The site on this Vagococcus NUDIX hydrolase posed a mixed chemical problem for a nanobody. Much of it was loop, where greasy methionines and leucines lay among lysines, glutamates and exposed backbone, so a binder had to cover nonpolar surface while accommodating the polar groups beside it.

Target sequence: MLDIYNDKREKTGRFFSRGQQLGAGDYQLAASVALINDRSQCLLTRRHPMKKMGLMWELPGGAVELAETSQRAAIREIQEEVGYLITQPLGLLGTTRYDELALLTDVFIHYTEVELETLVLQQDEVVEARCCSFDLIAQMNEAGQVTPFDWLACQMVKEHLKDRAFSQK

Starting nanobody: EVQLVESGGGVVQPGGSLRLSCVASRIDIKFSVMAWYRQTPGNQRDWLATIFRLGDTFYADSVKGRFTVSRDNAKNTVYLQMNSLRPEDTALYYCRDLIRGYWGQGTLVTVSS

Here is the predicted structure of the unmutated complex.
């Protein structure tokens, strides 16, 4: 069972089962983490083809479970999916909303250098991982290869990085 | 509401060919990513092929070189061309809209001598 959220990212007190379709105004909450290196590249993971949206690229992340904060979910999911351990608090950038999938996503950022060869990809969940520039992410999205909800999250991250660079002039 | 209707299944001899169709209604596949799966009795569904919006395709190793996925956006239809069929290809074949997760009802392919 998972919490149902409203369009303001507030728990409604109602619950749903994984895979159940939600009605208008009801949302599932997920968390995604942008791991950003010094070259402003973002780690993406490729979904196993048996999963919903198989072979699409996304930020590491997943559903926020009962009695779990979105930050805990983000840390848990990245450890599970790619074997990367986060030991410090994550920066929350904000929340995106993708109505067609009834999905709210808390978007976190973490600045780090990821060595792809050290990752341990979760069998049956992740088939590939890649550090991508935002230009490459946009090309992948134009081809339909990025999940729509994490395309929104990537746009939020890109705007954040643009603002940060401007402020450091 | 959203419907995916597969057709083109049937009985064929080993080495034969079939072309499956999946017609969508109430969604525009031009904006979606489509895939084919199959299922034998008592087993989980197996992924076969995916076609992305701009035509990039990916295949499971078991069917690579024998099956070809394609799309006709004007007809809102996805195809699976199956060549060099083998008895182990006998299964119920499903198409799927990957963005929203909808499944078709399936079409039966039987490969037997």
């Amino acid at each position: 069972m998972l919490d149902i959220y409203n369009d303001k990212r507030e728990k409604t007190g109602r619950f749903f089962s994984r895979g159940q379709q939600l009605g208008a105004g009801d949302y599932q909450l997920a968390a995604s983490v942008a791991l950003i290196n010094d070259r402003s590249q973002c780690l993406l993971t490729r979904r196993h083809p048996m999963k919903k949206m198989g072979l699409m690229w996304e930020l590491p992340g997943g559903a926020v479970e009962l009695a779990e904060t979105s930050q805990r979910a983000a840390i848990r999911e990245i450890q599970e999916e790619v074997g990367y351990l986060i030991t410090q608090p994550l920066g929350l950038l904000g929340t995106t909303r993708y109505d067609e999938l009834a999905l709210l996503t808390d978007v976190f950022i973490h600045y780090t250098e990821v060595e792809l060869e050290t990752l341990v990809l979760q069998q049956d969940e992740v088939v590939e991982a890649r550090c991508c520039s935002f230009d490459l992410i946009a090309q992948m999205n134009e081809a339909g290869q990025v999940t729509p909800f994490d395309w929104l999250a990537c746009q939020m991250v890109k705007e954040h990085l643009k603002d940060r660079a401007f402020s450091q002039k | 509401e959203v419907q995916l209707v597969e057709s083109g299944g049937g009985v064929v001899q080993p080495g034969g060919s079939l072309r499956l169709s999946c017609v969508a209604s109430r969604i525009d596949i031009k904006f979606s990513v489509m895939a084919w799966y199959r299922q034998t009795p008592g087993n989980q569904r197996d992924w076969l092929a995916t076609i992305f919006r701009l035509g990039d395709t990916f295949y499971a190793d078991s069917v690579k070189g024998r099956f070809t996925v394609s799309r006709d956006n004007a007809k809102n239809t996805v195809y699976l061309q199956m060549n060099s069929l083998r008895p182990e290809d006998t299964a119920l074949y499903y198409c799927r809209d990957l963005i929203r997760g909808y499944w078709g009802q399936g079409t039966l392919v039987t490969v037997s001598s």

Residues are numbered sequentially along each chain, without an antibody numbering scheme. Every structure and outcome here came from computational prediction rather than from an experiment. Each mutant was compared with the parent sequence, meaning the best design up to that point.

## Mutant 1

F52L and R53I in CDR2, together with Y102W in CDR3, ranked far worse. The binder's Phe52 had packed against target Leu55, Gly144 and Gln145, and its Arg53 had hydrogen-bonded to the Asn141 backbone, while Tyr102 had no consistent contact. The mutant could not be placed reliably, and no single substitution could be blamed.

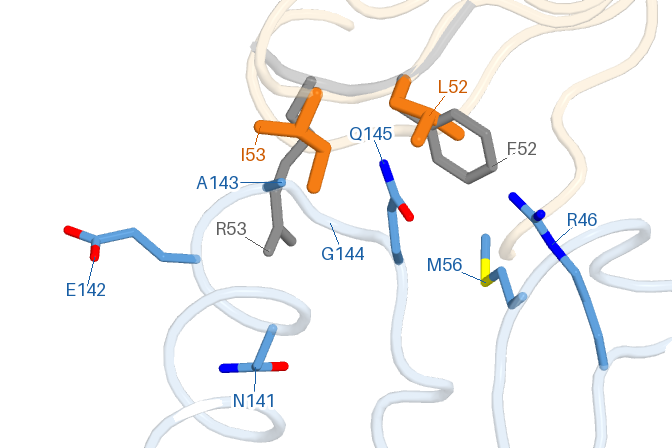
F52L and R53I overlaid on the parent's pose near target Asn141 to Gln145, with old side chains gray, new ones orange and target residues blue. In every panel, a dashed line is a polar contact in that particular model; the text follows the consensus of the predictions, so the two can differ.

## Mutant 2

With V33Y, L54T and R96H, predicted binding was much weaker. The binder's Val33 (CDR1) had rested on target Met56 and its Leu54 (CDR2) on Glu142 and Ala143, while Arg96 (CDR3) only grazed the target. No dependable complex emerged, and the three effects could not be separated.

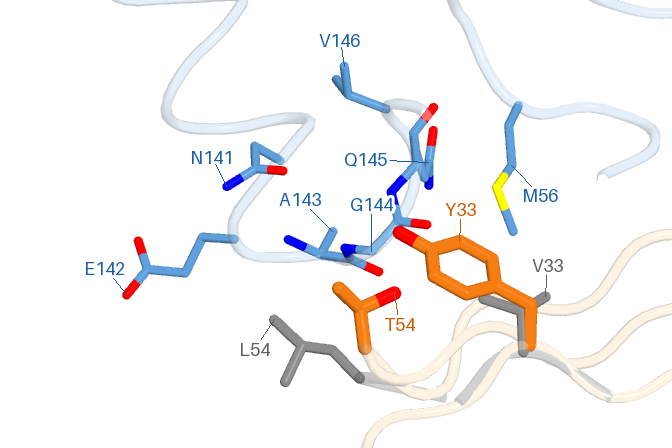
V33Y and L54T overlaid on the parent's pose, near target Met56, Glu142 and Ala143.

## Mutant 3

F58Y left the ranking about level. Both rings at this CDR2 position lay against target Arg46 and Leu55, and the added hydroxyl found no hydrogen-bond partner. The binder's Phe52 lost touch with Gly144, and the parent was kept.

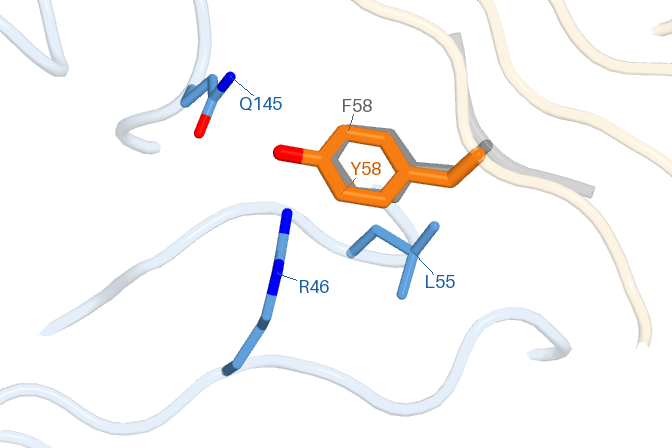
F58Y beside target Arg46 and Leu55.

## Mutant 4

R53N ranked worse. Arginine had bonded to the backbone of target Asn141 and packed against Ala143 and Gly144, whereas asparagine merely brushed the latter two. The shorter, neutral side chain probably lacked the reach or charge that suited this helix end.

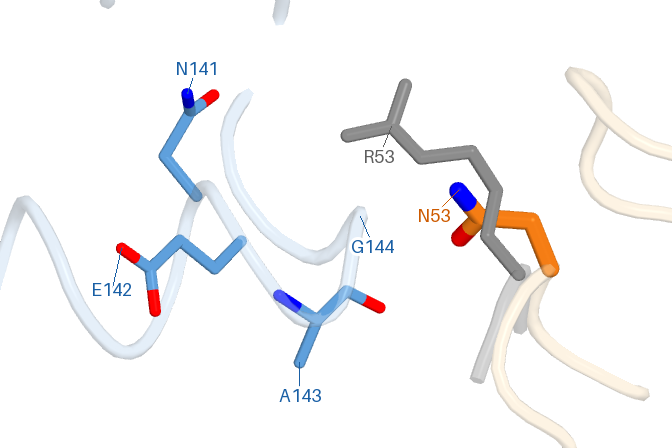
R53N near target Asn141, Ala143 and Gly144.

## Mutant 5

S32F made no real difference to predicted binding and was not kept. Neither side chain at this CDR1 position engaged the target consistently, although the binder's Ile99 picked up a contact with target Met53.

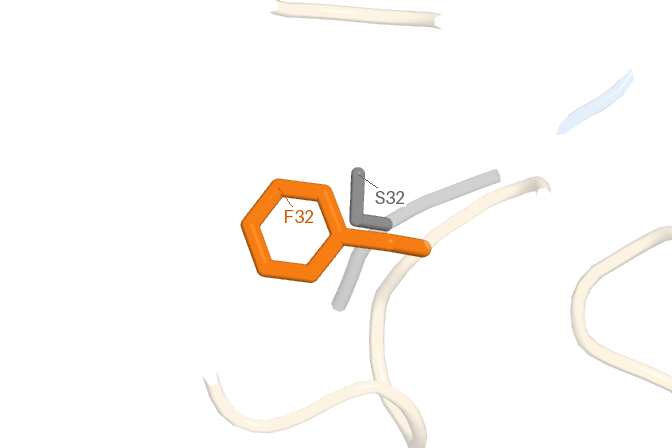
S32F, with no target residue close enough to draw.

## Mutant 6

R53E ranked far worse, and the binder no longer settled into a credible position. Glutamate cannot donate a hydrogen bond to the target's Asn141 backbone, and its negative charge may have been repelled by Glu142 and nearby carbonyls.

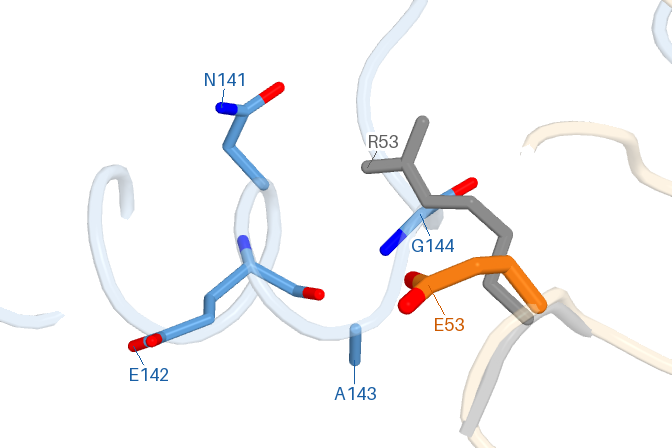
R53E overlaid on the parent's pose, near target Asn141 to Gly144.

## Mutant 7

F52L alone made predicted binding much weaker, leaving no trustworthy pose. The ring had spanned target Leu55 and the Gly144–Gln145 loop, and a smaller, branched leucine presumably could not fill that space. This substitution would have been enough to explain mutant 1, though its companions there were not cleared.

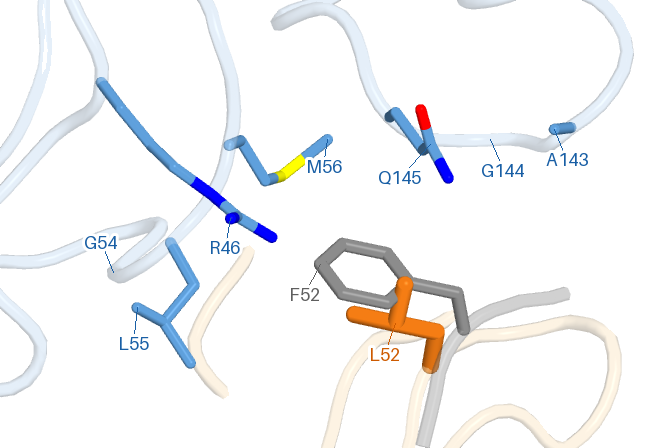
F52L among target Leu55, Gly144 and Gln145.

## Mutant 8

L54W ranked far worse. Leucine had lain against target Glu142 and Ala143, but with tryptophan the placement of the whole binder became uncertain. The rigid indole may have been too bulky for this spot.

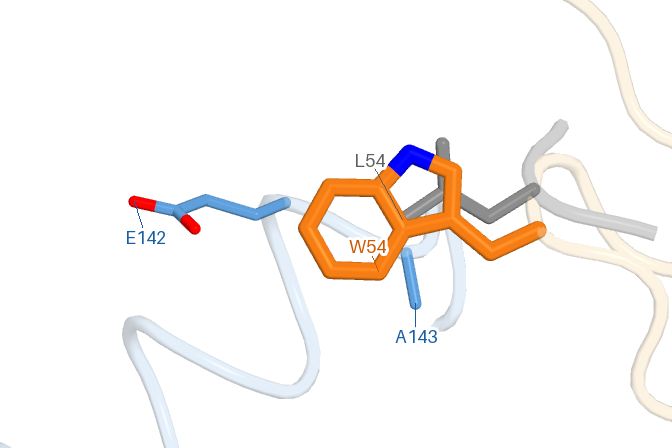
L54W beside target Glu142 and Ala143.

## Mutant 9

Predicted binding was weaker with I99K in CDR3. Isoleucine had packed against target Met56, while lysine only skimmed Lys52, Met53 and Glu100. A new contact between binder Thr50 and target Leu55 did not compensate, suggesting that position 99 needed snug nonpolar packing.

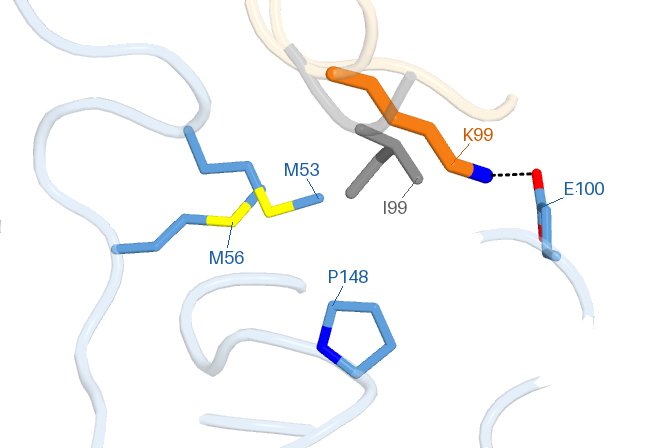
I99K near target Met53, Met56 and Glu100.

## Mutant 10

L54K ranked better and became the parent sequence. Lysine kept leucine's packing on target Glu142 and Ala143, and the binder's Arg96 gained a hydrogen bond to the target's Met50 backbone. A flexible, positive side chain plausibly complemented Glu142, although no salt bridge appeared.

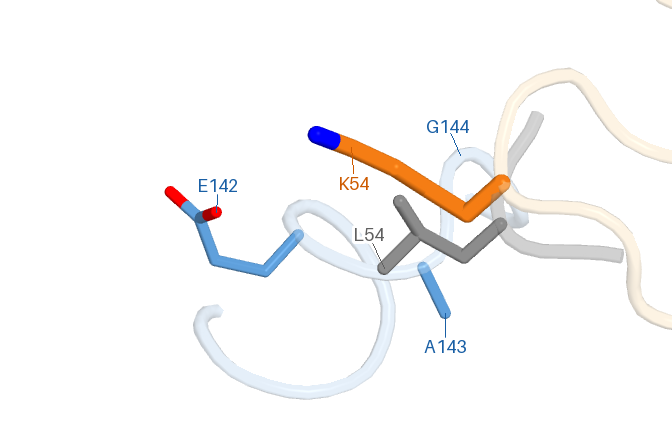
L54K beside target Glu142 and Ala143.

## Mutant 11

T50N, K54H and I99D together ranked far worse, with no convincing complex. In the parent, the binder's Thr50 (CDR2) had grazed target Leu55, its Lys54 had met Glu142 and Ala143, and its Ile99 had covered Met53 and Met56. Aspartate against methionines looked unfavorable, but it was not tested alone.

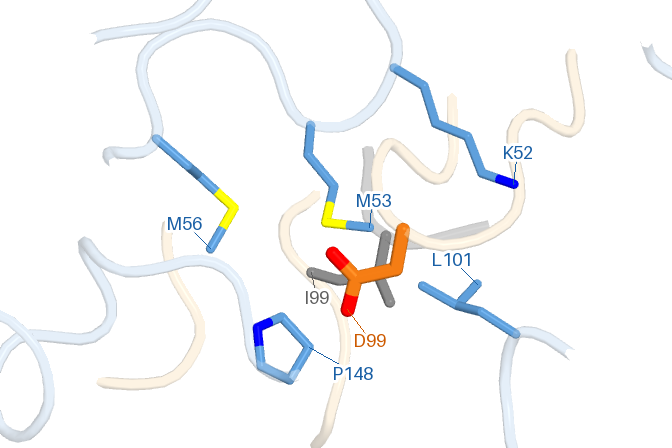
I99D near target Met53 and Met56.

## Mutant 12

I99L ranked about the same, so isoleucine stayed. Leucine held target Met53 but let go of Met56, and the binder's Lys54 slipped off Glu142. An equally large hydrocarbon side chain was apparently an adequate replacement.

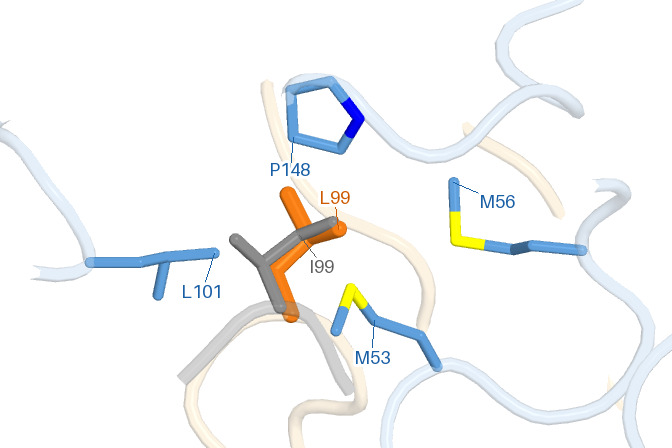
I99L near target Met53 and Met56.

## Mutant 13

L98Q in CDR3 made predicted binding much stronger and was carried forward. The backbone-to-backbone hydrogen bond with target Met53 survived, packing on Gly54 disappeared, and the binder's Arg96 came to rest on target Lys52. Those changes hardly explained so large a gain, though glutamine may have suited this lysine-bearing loop better than leucine.

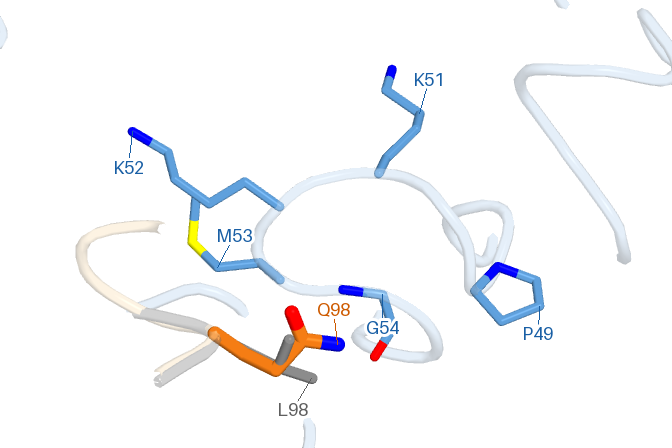
L98Q beside the target loop from Lys51 to Gly54.

## Mutant 14

With R53K, predicted binding was essentially unchanged, and the parent was retained. Lysine still packed on target Gly144 but lacked the hydrogen bond to Asn141. Given the asparagine and glutamate results, length and positive charge seemed to matter more than that particular bond.

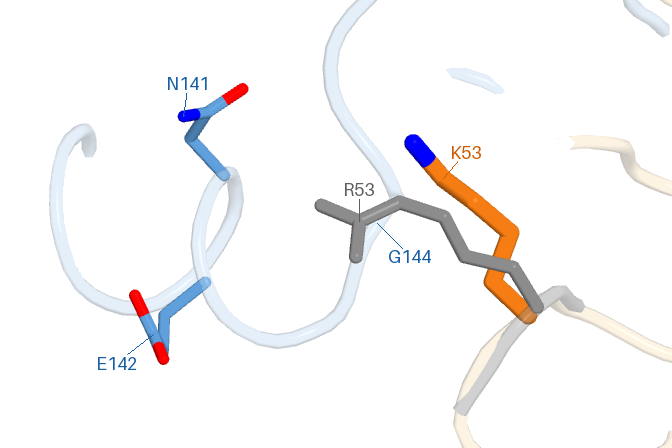
R53K near target Asn141 and Gly144.

## Mutant 15

T50K ranked far worse and yielded no reliable pose. Threonine had made only glancing contact with target Leu55, but light contact need not mean spare room. Lysine may have forced bulk and charge against a nonpolar surface.

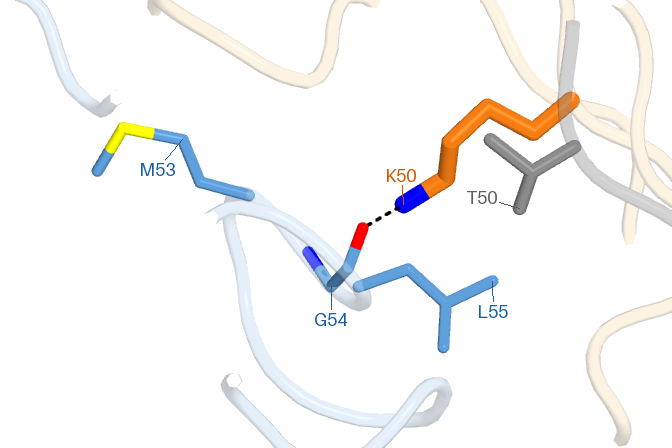
T50K near target Met53, Gly54 and Leu55.

## Mutant 16

I99V gave weaker predicted binding. Firm packing on target Met53 and Met56 faded to light touches on those residues, Leu101 and Pro148. One carbon smaller than isoleucine or leucine, valine probably fell short of the patch.

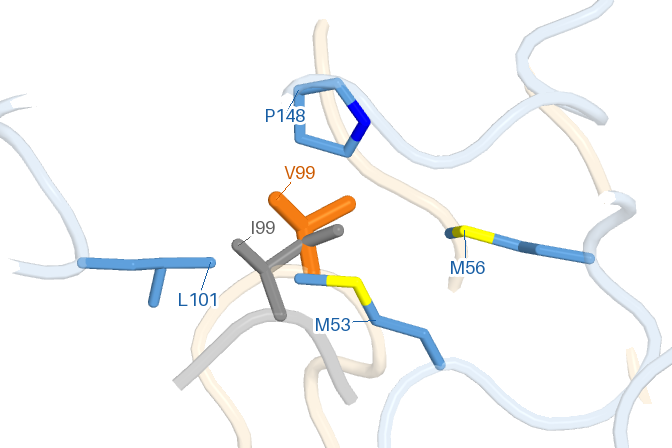
I99V among target Met53, Met56, Leu101 and Pro148.

## Mutant 17

D56I and F58M in CDR2, with R100F in CDR3, ranked better and formed the new parent sequence. The binder's Ile56 packed on target Gln145 where aspartate had hydrogen-bonded, and its Met58 retained the contacts with Arg46 and Leu55. Phe100 traded arginine's bond to the target's Glu100 backbone for packing on Glu100 and Leu101.

Elsewhere, the binder's Arg53 shifted from target Gly144 to Ala143, adding a backbone-to-backbone bond, while Val33 reached Gly144 and Ile99 left Met53. Extra nonpolar coverage may have helped, but no one substitution could take the credit.

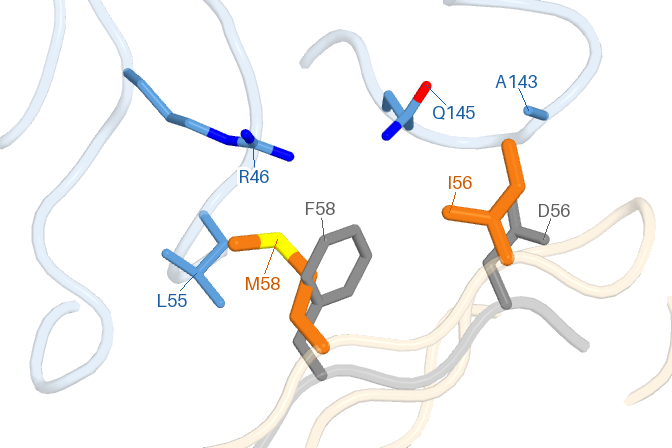
D56I and F58M beside target Arg46, Leu55 and Gln145.

## Mutant 18

F52S ranked far worse. Serine gave up the packing on target Leu55 and Gln145 and only brushed Ala143 and Gly144, while the binder's Arg53 lost its bonds to Asn141 and Ala143. New contacts, including a salt bridge from binder Lys54 to target Glu142, did not make up for this. As with leucine, removing the ring seemed to unseat CDR2.

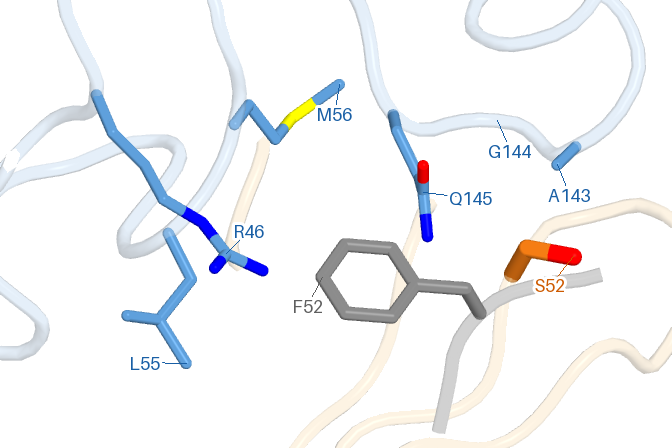
F52S among target Leu55, Ala143, Gly144 and Gln145.

## The resulting design

Mutant 17 was the best overall, carrying L54K, D56I, F58M, L98Q and R100F. It ranked far better than the starting nanobody, and its interface was predicted with confidence.

Final sequence: EVQLVESGGGVVQPGGSLRLSCVASRIDIKFSVMAWYRQTPGNQRDWLATIFRKGITMYADSVKGRFTVSRDNAKNTVYLQMNSLRPEDTALYYCRDQIFGYWGQGTLVTVSS

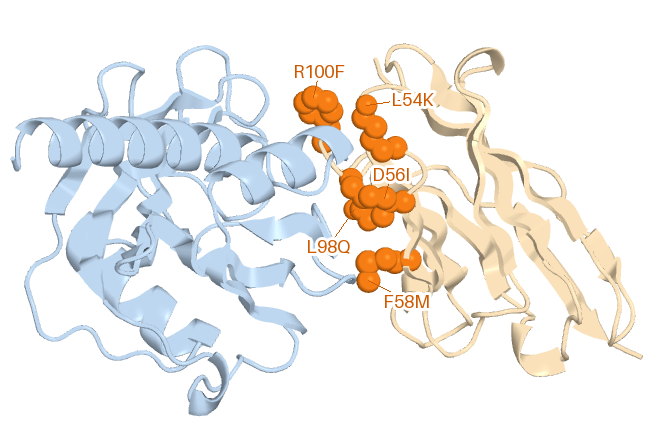
The final complex, with the target pale blue, the binder pale orange and side chains differing from the start as orange spheres.

## What the target asked of a binder

In CDR2, the predictions favored phenylalanine at 52, spanning target Leu55 and Gln145, and long, positive side chains at 53 and 54, facing Asn141 to Ala143. In CDR3, they favored glutamine over leucine at 98, where the backbone paired with target Met53, and isoleucine or leucine at 99, against the methionines.

Binder Ile56, Met58 and Phe100 were favored as a set. Val33 on target Met56 and the framework residues Tyr37 and Trp47 around target Pro49 also carried the interface, though their individual contributions were not tested.

The predictions argued against smaller side chains at binder position 52, short neutral or acidic ones at 53, tryptophan at 54, lysine at 50, and lysine or valine at 99.